FlgN is a bacterial flagellar protein that acts as an export chaperone. The site considered here was a long, mostly helical surface, with hydrophobic stretches bordered by charged side chains and a short loop offering backbone hydrogen bonds.

Target sequence: MMSTENTDQRSLHVKFFETLEQEVILSQDMLAILNEEQKALVSMDMQALLRLSAIKENRLSRIQSLDALLANLAREISPEASGNTARLAALIPLLNQEDGNKLAQYRKKLTKLREDILKHNLINKHFAADVRTYLDDAISLISNGIAERPMYGHTGLSRKPSLNQPSFISREV

The starting design was an 81-residue helical minibinder: MSEIEKLLKEAKEAIRKMPVVDDEEMEEVIEKLKELAEEAEKEGNEELVKLLNLAIAVLKIMNSRPLKKAKKKWNELFGDD

In silico complex, binder last:
């Protein structure tokens, strides 16, 4: 009997590598988003920060869905290797040489992309901490304006002109 | 104390918690800031609304929970053990 298992395995392998390629594409997009997020943090671009935050959450959710699909496909390719975890490295010696090399290259590429995503996220969290200091100062200025003018709204007629007191806010950015 | 002064005090306290809250508490602070932004909008305080929206966006950047979950899965899939 012609083996239908070879056809089913070929179908699983095709879907498996398609999923890996989609992971690469989404991971590269995530890196681009993190770079734009850094630029928005430096420039205090609120509209960009809100927009990028939603896009980033969407991309991460899609990556997580692909991670789950990839794990399921890995378990279907080798149920024995899927004991507690679907570890991709365990599949490499179970594939023919061409597919094993292809998987090894995807693992290397995605490992690097993953490391870059985590690194850029840490950098952006650091810039985000600087924005907190700006926010605290800005709220304090609003509080002082209300204490001097208990009227509701934005009346600046009697406000003392601001000195260059935000000198601790960087002027270079 | 006026309602605007109370609102500013609560906003300032929420913002000052940003570096010290854990990830689960981070989401509670985000929701509190959203409530404060709605109150500020009703009061017509557009400057405060802008600042609160910025604080919310920044806090979402600092929220490690989504990426920690992804990292755990990535270590399982791509680990070399």
């Amino acid at each position: 009997m012609m083996s239908t298992e070879n056809t089913d395995q070929r179908s699983l392998h095709v879907k498996f590598f398609e999923t890996l390629e989609q992971e690469v594409i989404l991971s590269q997009d995530m890196l681009a988003i993190l770079n734009e997020e850094q630029k928005a943090l430096v420039s205090m671009d609120m509209q960009a920060l809100l927009r990028l935050s939603a896009i980033k959450e969407n991309r991460l959710s899609r990556i997580q869905s692909l991670d789950a699909l990839l794990a399921n496909l890995a378990r279907e390719i080798s149920p024995e290797a899927s004991g507690n975890t679907a570890r991709l490295a365990a599949l490499i010696p179970l594939l023919n040489q061409e597919d094993g090399n292809k998987l090894a290259q995807y693992r290397k590429k995605l490992t690097k992309l993953r490391e870059d995503i985590l690194k850029h996220n840490l950098i952006n969290k650091h810039f985000a901490a600087d924005v907190r200091t700006y926010l605290d100062d800005a709220i304090s200025l609003i509080s002082n304006g209300i204490a001097e003018r208990p009227m509701y709204g934005h009346t600046g007629l009697s406000r003392k002109p601001s000195l260059n007191q935000p000198s601790f806010i960087s002027r270079e950015v | 104390m006026s309602e605007i002064e109370k609102l500013l005090k609560e906003a300032k306290e929420a913002i000052r918690k940003m570096p010290v809250v854990d990830d689960e508490e981070m989401e509670e602070v985000i929701e509190k800031l959203k409530e404060l932004a709605e109150e500020a909008e009703k009061e017509g305080n557009e400057e405060l609304v802008k600042l609160l929206n910025l604080a919310i966006a920044v806090l979402k950047i600092m929220n490690s929970r989504p990426l920690k979950k992804a990292k755990k899965k990535w270590n399982e899939l791509f680990g070399d053990d």

Nothing was measured at the bench, so all structures and effects on binding are computed predictions. Each trial modified the working design, the best so far, and its substitutions were kept only if they improved on it.

Trial 1 made R16Y and L77M, and predicted affinity was essentially unchanged. In the binder's first helix, Tyr16 gave up arginine's salt bridge to target Asp136. In its fourth helix, Met77 preserved the backbone hydrogen bond to target Leu88 and touched Leu70 instead of Ala86.

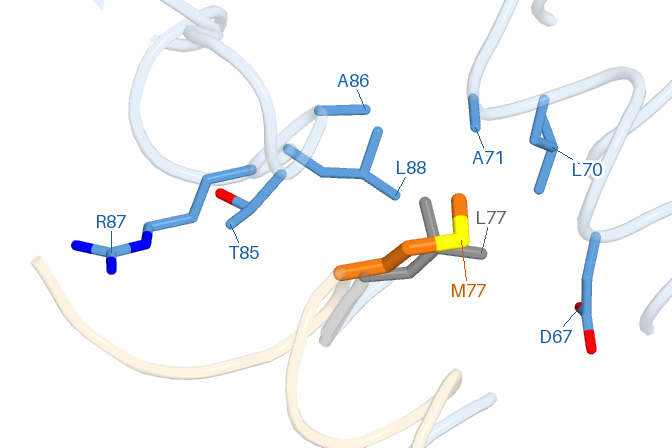
L77M is shown near target Asp67, Leu70, Ala71 and Leu88, with the old side chain gray, the new one orange and target residues blue. Only one of the repeated predictions is pictured each time, with dashes for its possible hydrogen bonds; some don't hold up in repeat predictions, and the text doesn't count them.

Trial 2, E5M with W74K, was predicted to impair binding. Binder Trp74 had lain against target Ile63, Arg114 and Ile117; lysine formed a salt bridge to target Glu23 but left both isoleucines. Losing the ring probably outweighed both that bridge and the packing of binder Met5 against target Ile146.

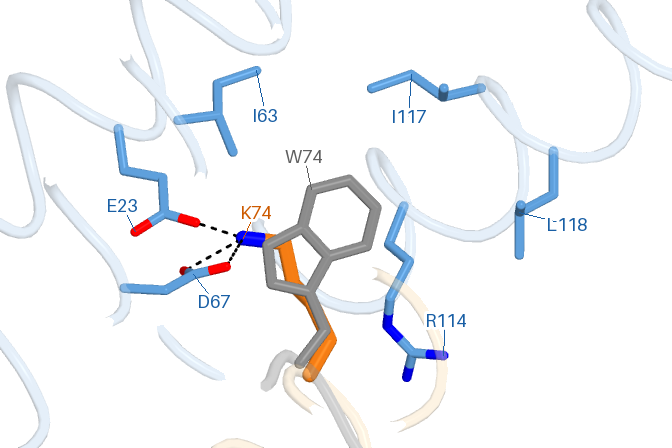
W74K is shown with target Glu23, Ile63, Asp67, Arg114 and Ile117.

For E47W and E76Y in trial 3, the predicted effect was neutral. Binder Trp47 kept the contact with target Ile142 and added Pro161, while binder Tyr76 settled against target Ala86. Contacts lost elsewhere may have offset these additions.

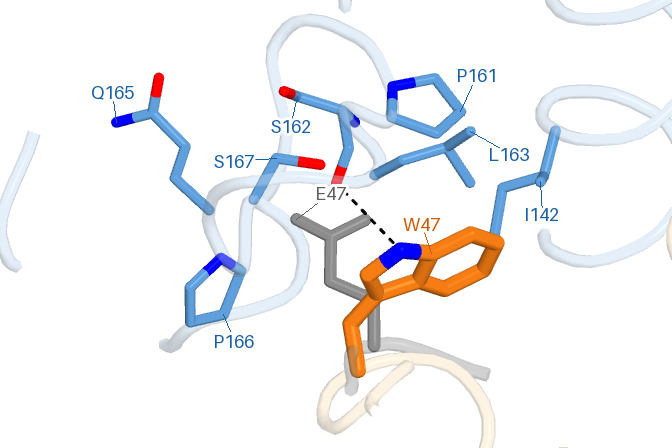
E47W is shown near target Ile142 and Pro161, with the old binder laid onto the new pose.

Trial 4 combined I15V, L67F and K73R, leaving expected affinity about level. All three positions retained their partners, with binder Val15 adding target Asp136 and binder Phe67 adding target Met30. Each substitution conserved hydrophobicity or charge, which may explain the tolerance.

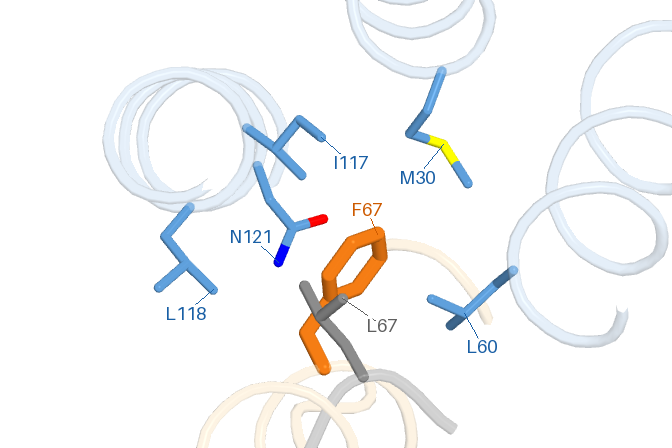
L67F is shown among target Met30, Leu60, Ile117, Leu118 and Asn121.

In trial 5, E47S and F78R were expected to enhance affinity, and both entered the working design. Binder Phe78 had rested against target Leu88, Arg107 and Leu110. Arginine hydrogen-bonded to target Thr111 and made a backbone bond to Ala89, despite lying near the like charge of Arg107. Binder Ser47 relinquished target Ile142. The new polar bonds are a plausible source of the gain, although neither substitution was tested alone.

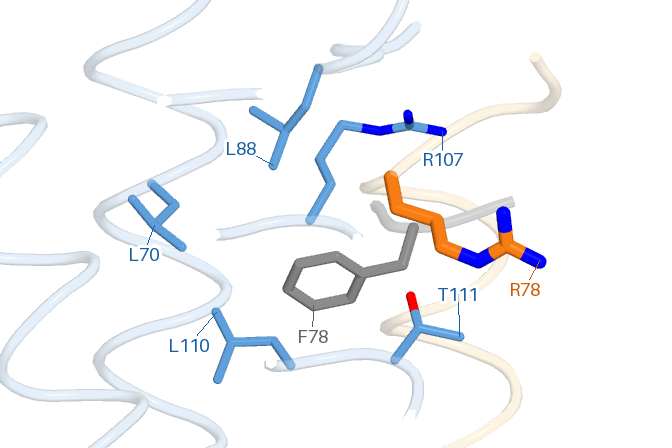
F78R is shown with target Leu88, Arg107, Leu110 and Thr111.

Trial 6 introduced N45M and L54M, with no appreciable change in predicted binding. On the binder's third helix, Met54 stayed against target Met46 but exchanged Leu49 and Leu135 for Leu50, apparently an even hydrophobic trade. Binder Met45, in a loop, only grazed target Ile146.

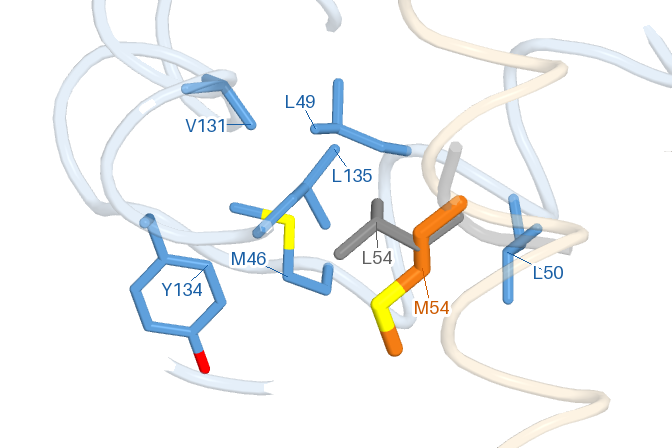
L54M is shown with target Met46, Leu49, Leu50 and Leu135.

K60L and P66G followed in trial 7, and the predicted effect was negative. Binder Lys60 had formed a salt bridge with target Glu57, which leucine could not replace. Binder position 66 scarcely reached the target with either residue, making the lost charge pair the likelier cause.

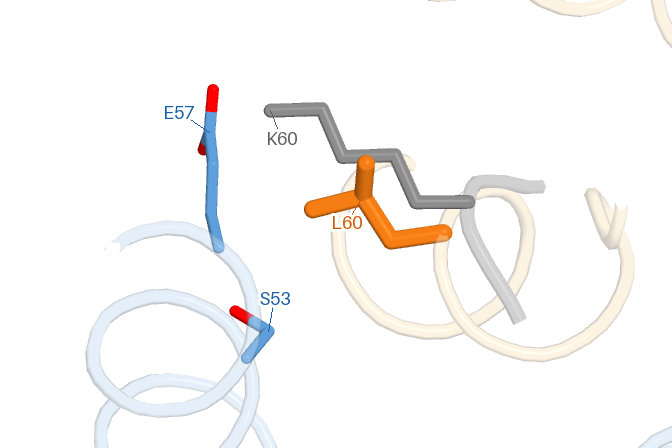
K60L is shown beside target Ser53 and Glu57.

Trial 8 brought together N53Y, L54M and K71N, which were predicted to improve binding and were carried forward. Where asparagine had hardly made contact, binder Tyr53 covered target Met46 and Leu50, a nonpolar patch suited to a broad ring. Binder Met54 lay against target Met44, Met46 and Leu135, and position 71 switched from target Glu115 to Leu118. L54M had brought no gain alongside N45M, so the other substitutions, or the combination, probably mattered.

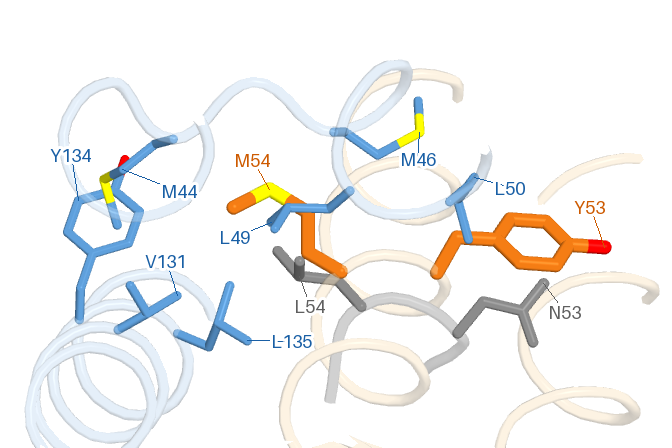
L54M and N53Y are shown with target Met44, Met46, Leu50 and Leu135.

In trial 9, I15V, S64D and D81N were expected to reduce affinity. Binder Asp64 gained a salt bridge to target Lys125, and binder Val15 added contacts with target Leu135 and Asp136. However, neutralizing the side chain of binder Asp81 removed its salt bridge to target Arg107, which may have cost more.

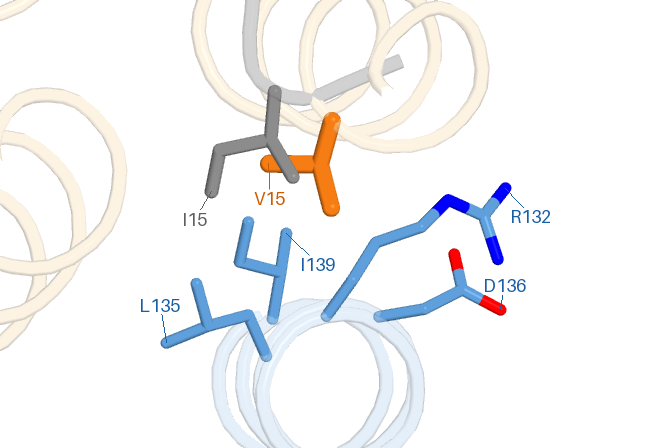
I15V is shown with target Arg132, Leu135, Asp136 and Ile139.

Trial 10 tested M18Y and M62W, and the predicted effect was strongly negative. Binder Met62 had fitted along target Lys125, Ala128, Ala129 and Arg132, whereas tryptophan retained only Lys125. Binder Tyr18 took over the two alanines but lost the backbone bond to target Arg132. Two bulky rings may have been too much for a surface that flexible methionines could follow.

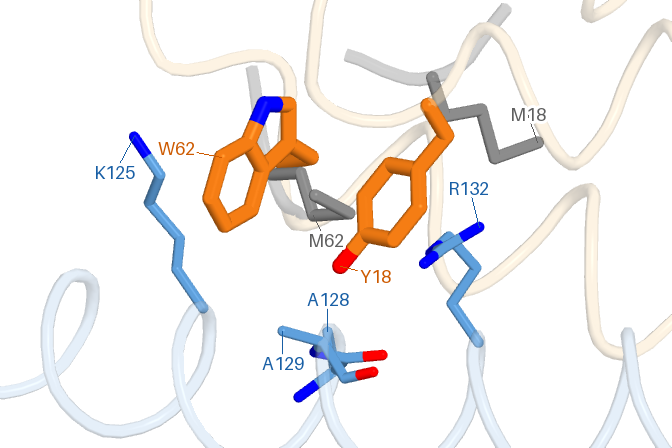
M62W and M18Y are shown with target Lys125, Ala128, Ala129 and Arg132.

The substitutions of trial 11, K12I and I15E, were predicted to impair binding. Binder position 12 lost its hydrogen bond to target Ser140, and position 15 left target Ile139. They now met target Leu122 and Lys125, respectively, the latter through a salt bridge. Such different partners suggest that the first helix had been displaced, perhaps because glutamate suited its hydrophobic seat poorly.

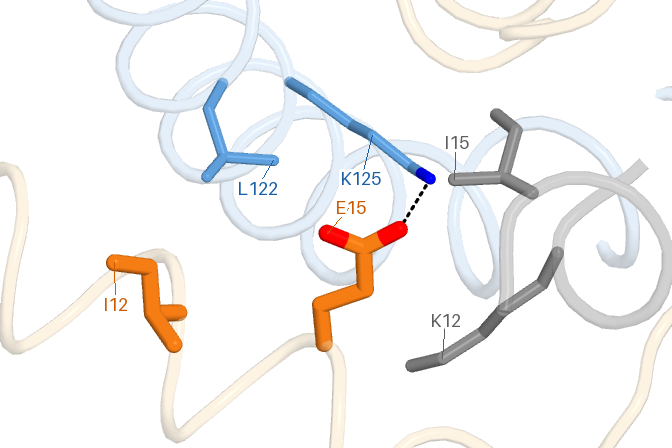
I15E and K12I are shown near target Leu122 and Lys125, with the old binder laid onto the new pose.

Trial 12 grouped I15V, N45M and S64D, and modelled affinity held steady. Binder Asp64 again paired with target Lys125, binder Val15 touched target Asp136, and binder Met45 remained peripheral. Binder Asp81 was intact this time, consistent with its replacement having hurt in trial 9.

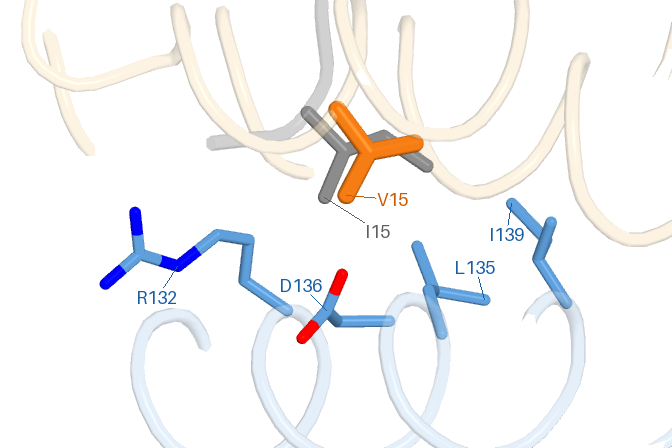
I15V is shown beside target Arg132, Leu135, Asp136 and Ile139.

With Y53F, A55P and L77M, trial 13 was expected to reduce affinity sharply. Binder Phe53 kept target Leu50 but lost Met46, while binder Met77 retained all of leucine's partners. These contacts hardly explain so large a drop. Proline, which lacks a backbone amide hydrogen, may have disrupted the binder's third helix.

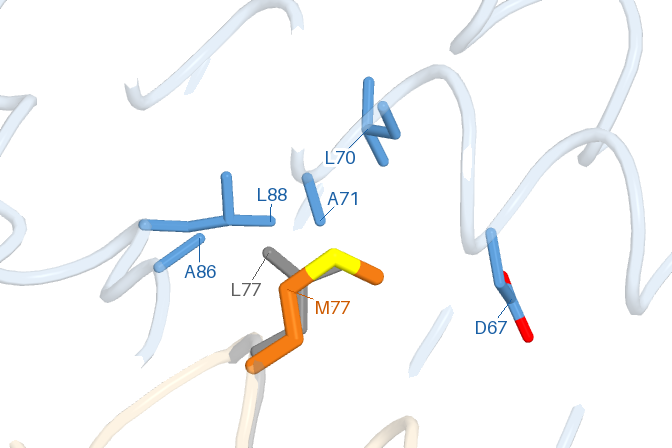
L77M is shown among target Asp67, Leu70, Ala71, Ala86 and Leu88.

Trial 14 paired E3Q with L67I, and the predicted effect was negative. Binder position 3 had no lasting contact before or after. Binder Ile67 exchanged target Ile117 for Met30 and Leu60, and binder Asn71 came away from target Leu118. Branching close to the backbone may have suited this helical position less well.

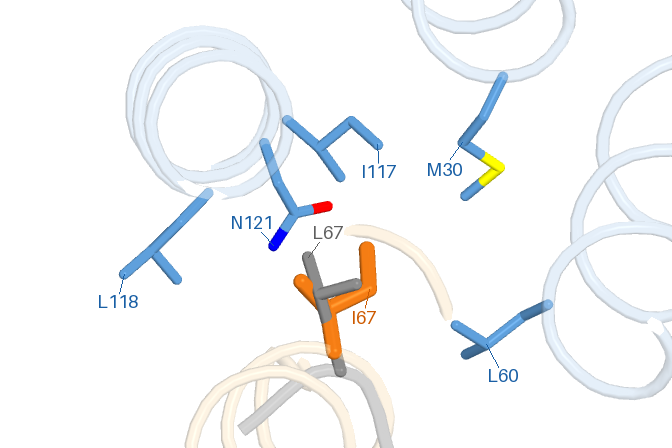
L67I is shown with target Met30, Leu60, Ile117, Leu118 and Asn121.

L77I and D81H, in trial 15, were predicted to impair binding severely. Binder Ile77 kept the backbone bond to target Leu88 but lost Leu70 and Ala86. Binder His81 rested on target Ala89, without aspartate's salt bridge to target Arg107. Both the reduced packing and the missing charge could have contributed.

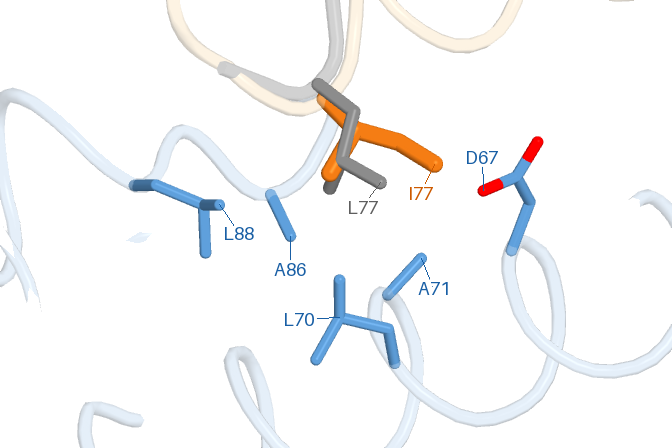
L77I is shown with target Asp67, Leu70, Ala71, Ala86 and Leu88.

Trial 16 made L8A and P66G; the predicted effect was positive, and both joined the working design. Binder Ala8 lost target Ile139 but kept Ile142 and Ser143. Meanwhile, binder Glu5, Ala11 and Lys12 gained packing against target Ser143, Ile139 and Ser140, respectively, as though a smaller side chain let the helix settle closer. Binder Gly66 still made little contact, although a backbone effect cannot be excluded.

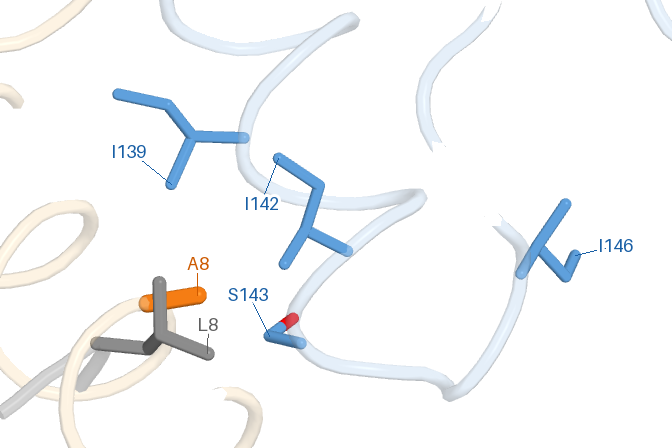
L8A is shown with target Ile139, Ile142, Ser143 and Ile146.

In trial 17, I15F and L77F were expected to reduce affinity greatly. Binder Phe15 left target Ile139 for Arg132, Leu135 and Asp136, while binder Phe77 additionally reached target Ala74. Binder Ala11, Met18 and Leu51 each lost an interaction, suggesting that the added bulk disturbed the surrounding fit.

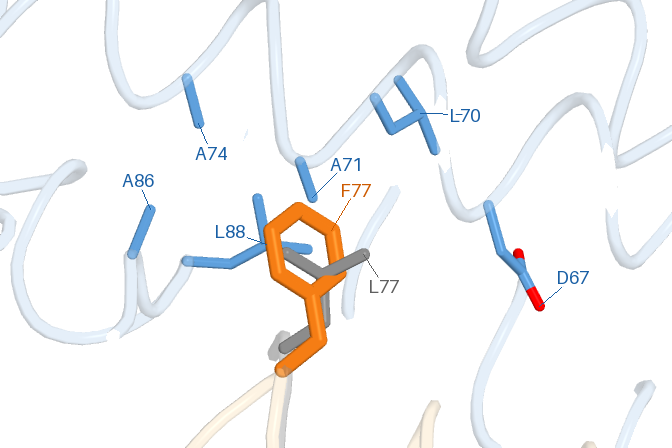
L77F is shown with target Leu70, Ala71, Ala74, Ala86 and Leu88.

Trial 18, S64A with R78W, was predicted to impair binding. Binder Ala64 lost serine's backbone hydrogen bond to target Lys125. Binder Trp78 kept the backbone bond to target Ala89 and reached Leu88 and Leu103, but lost Thr111 and the backbone bond to Arg107. The extra hydrophobic contact apparently did not repay these losses.

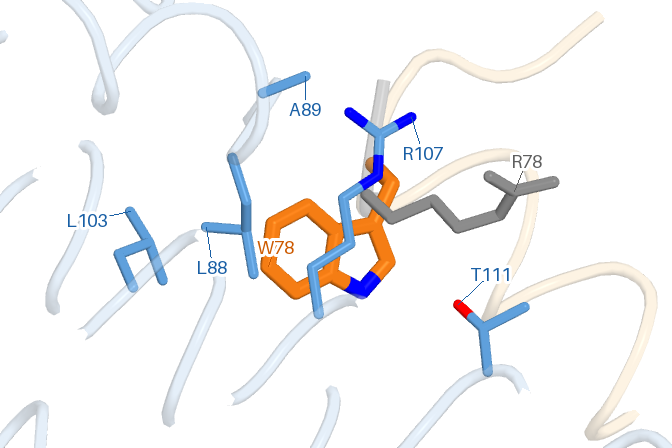
R78W is shown with target Leu88, Ala89, Leu103, Arg107 and Thr111.

The best design overall came from trial 16 and carried L8A, E47S, N53Y, L54M, P66G, K71N and F78R. It was predicted to bind far better than the starting design, and its interface was modelled with confidence.

Final sequence: MSEIEKLAKEAKEAIRKMPVVDDEEMEEVIEKLKELAEEAEKEGNESLVKLLYMAIAVLKIMNSRGLKKANKKWNELRGDD

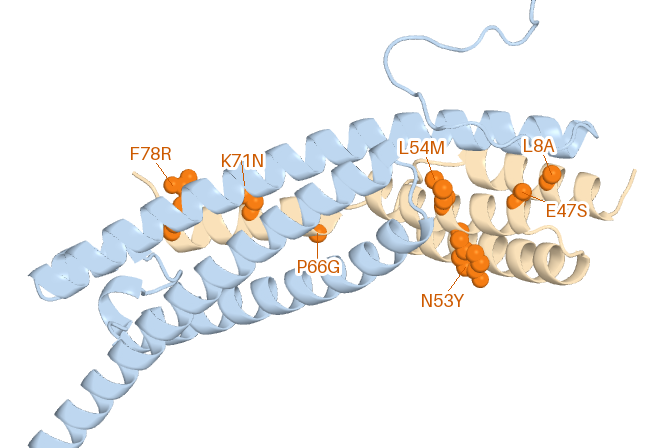
The whole final complex is shown with the target pale blue, the binder pale orange and side chains that differ from the start as orange spheres.

Taken together, the predictions favor a binder that follows FlgN's hydrophobic surface with closely sized side chains. On the binder's first helix, that means a small Ala8 near target Ile142 and an aliphatic residue at position 15, with isoleucine retained and valine tolerated in some combinations. On its third, aromatic Tyr53 and nonpolar Leu51 and Met54 covered target Met46, Leu50 and Leu135, while binder Val58, Ile61 and Met62 surrounded target Ala128. On its fourth, the favored set is leucine or phenylalanine at 67, the large ring of Trp74, and leucine or possibly methionine at 77, backbone-bonded to target Leu88.

Around that core, the predictions favor binder Arg78 beside target Ala89 and Thr111, a positive binder residue at 60 facing target Glu57, and probably an acidic one at 81, although its salt bridge did not persist in the final model. They disfavor proline within the binder's third helix, charge at 15 or 74, isoleucine at 67 or 77, and bulky rings introduced at 15 and 77 or at 18 and 62. Because substitutions always came in groups, these preferences for individual positions remain inferences.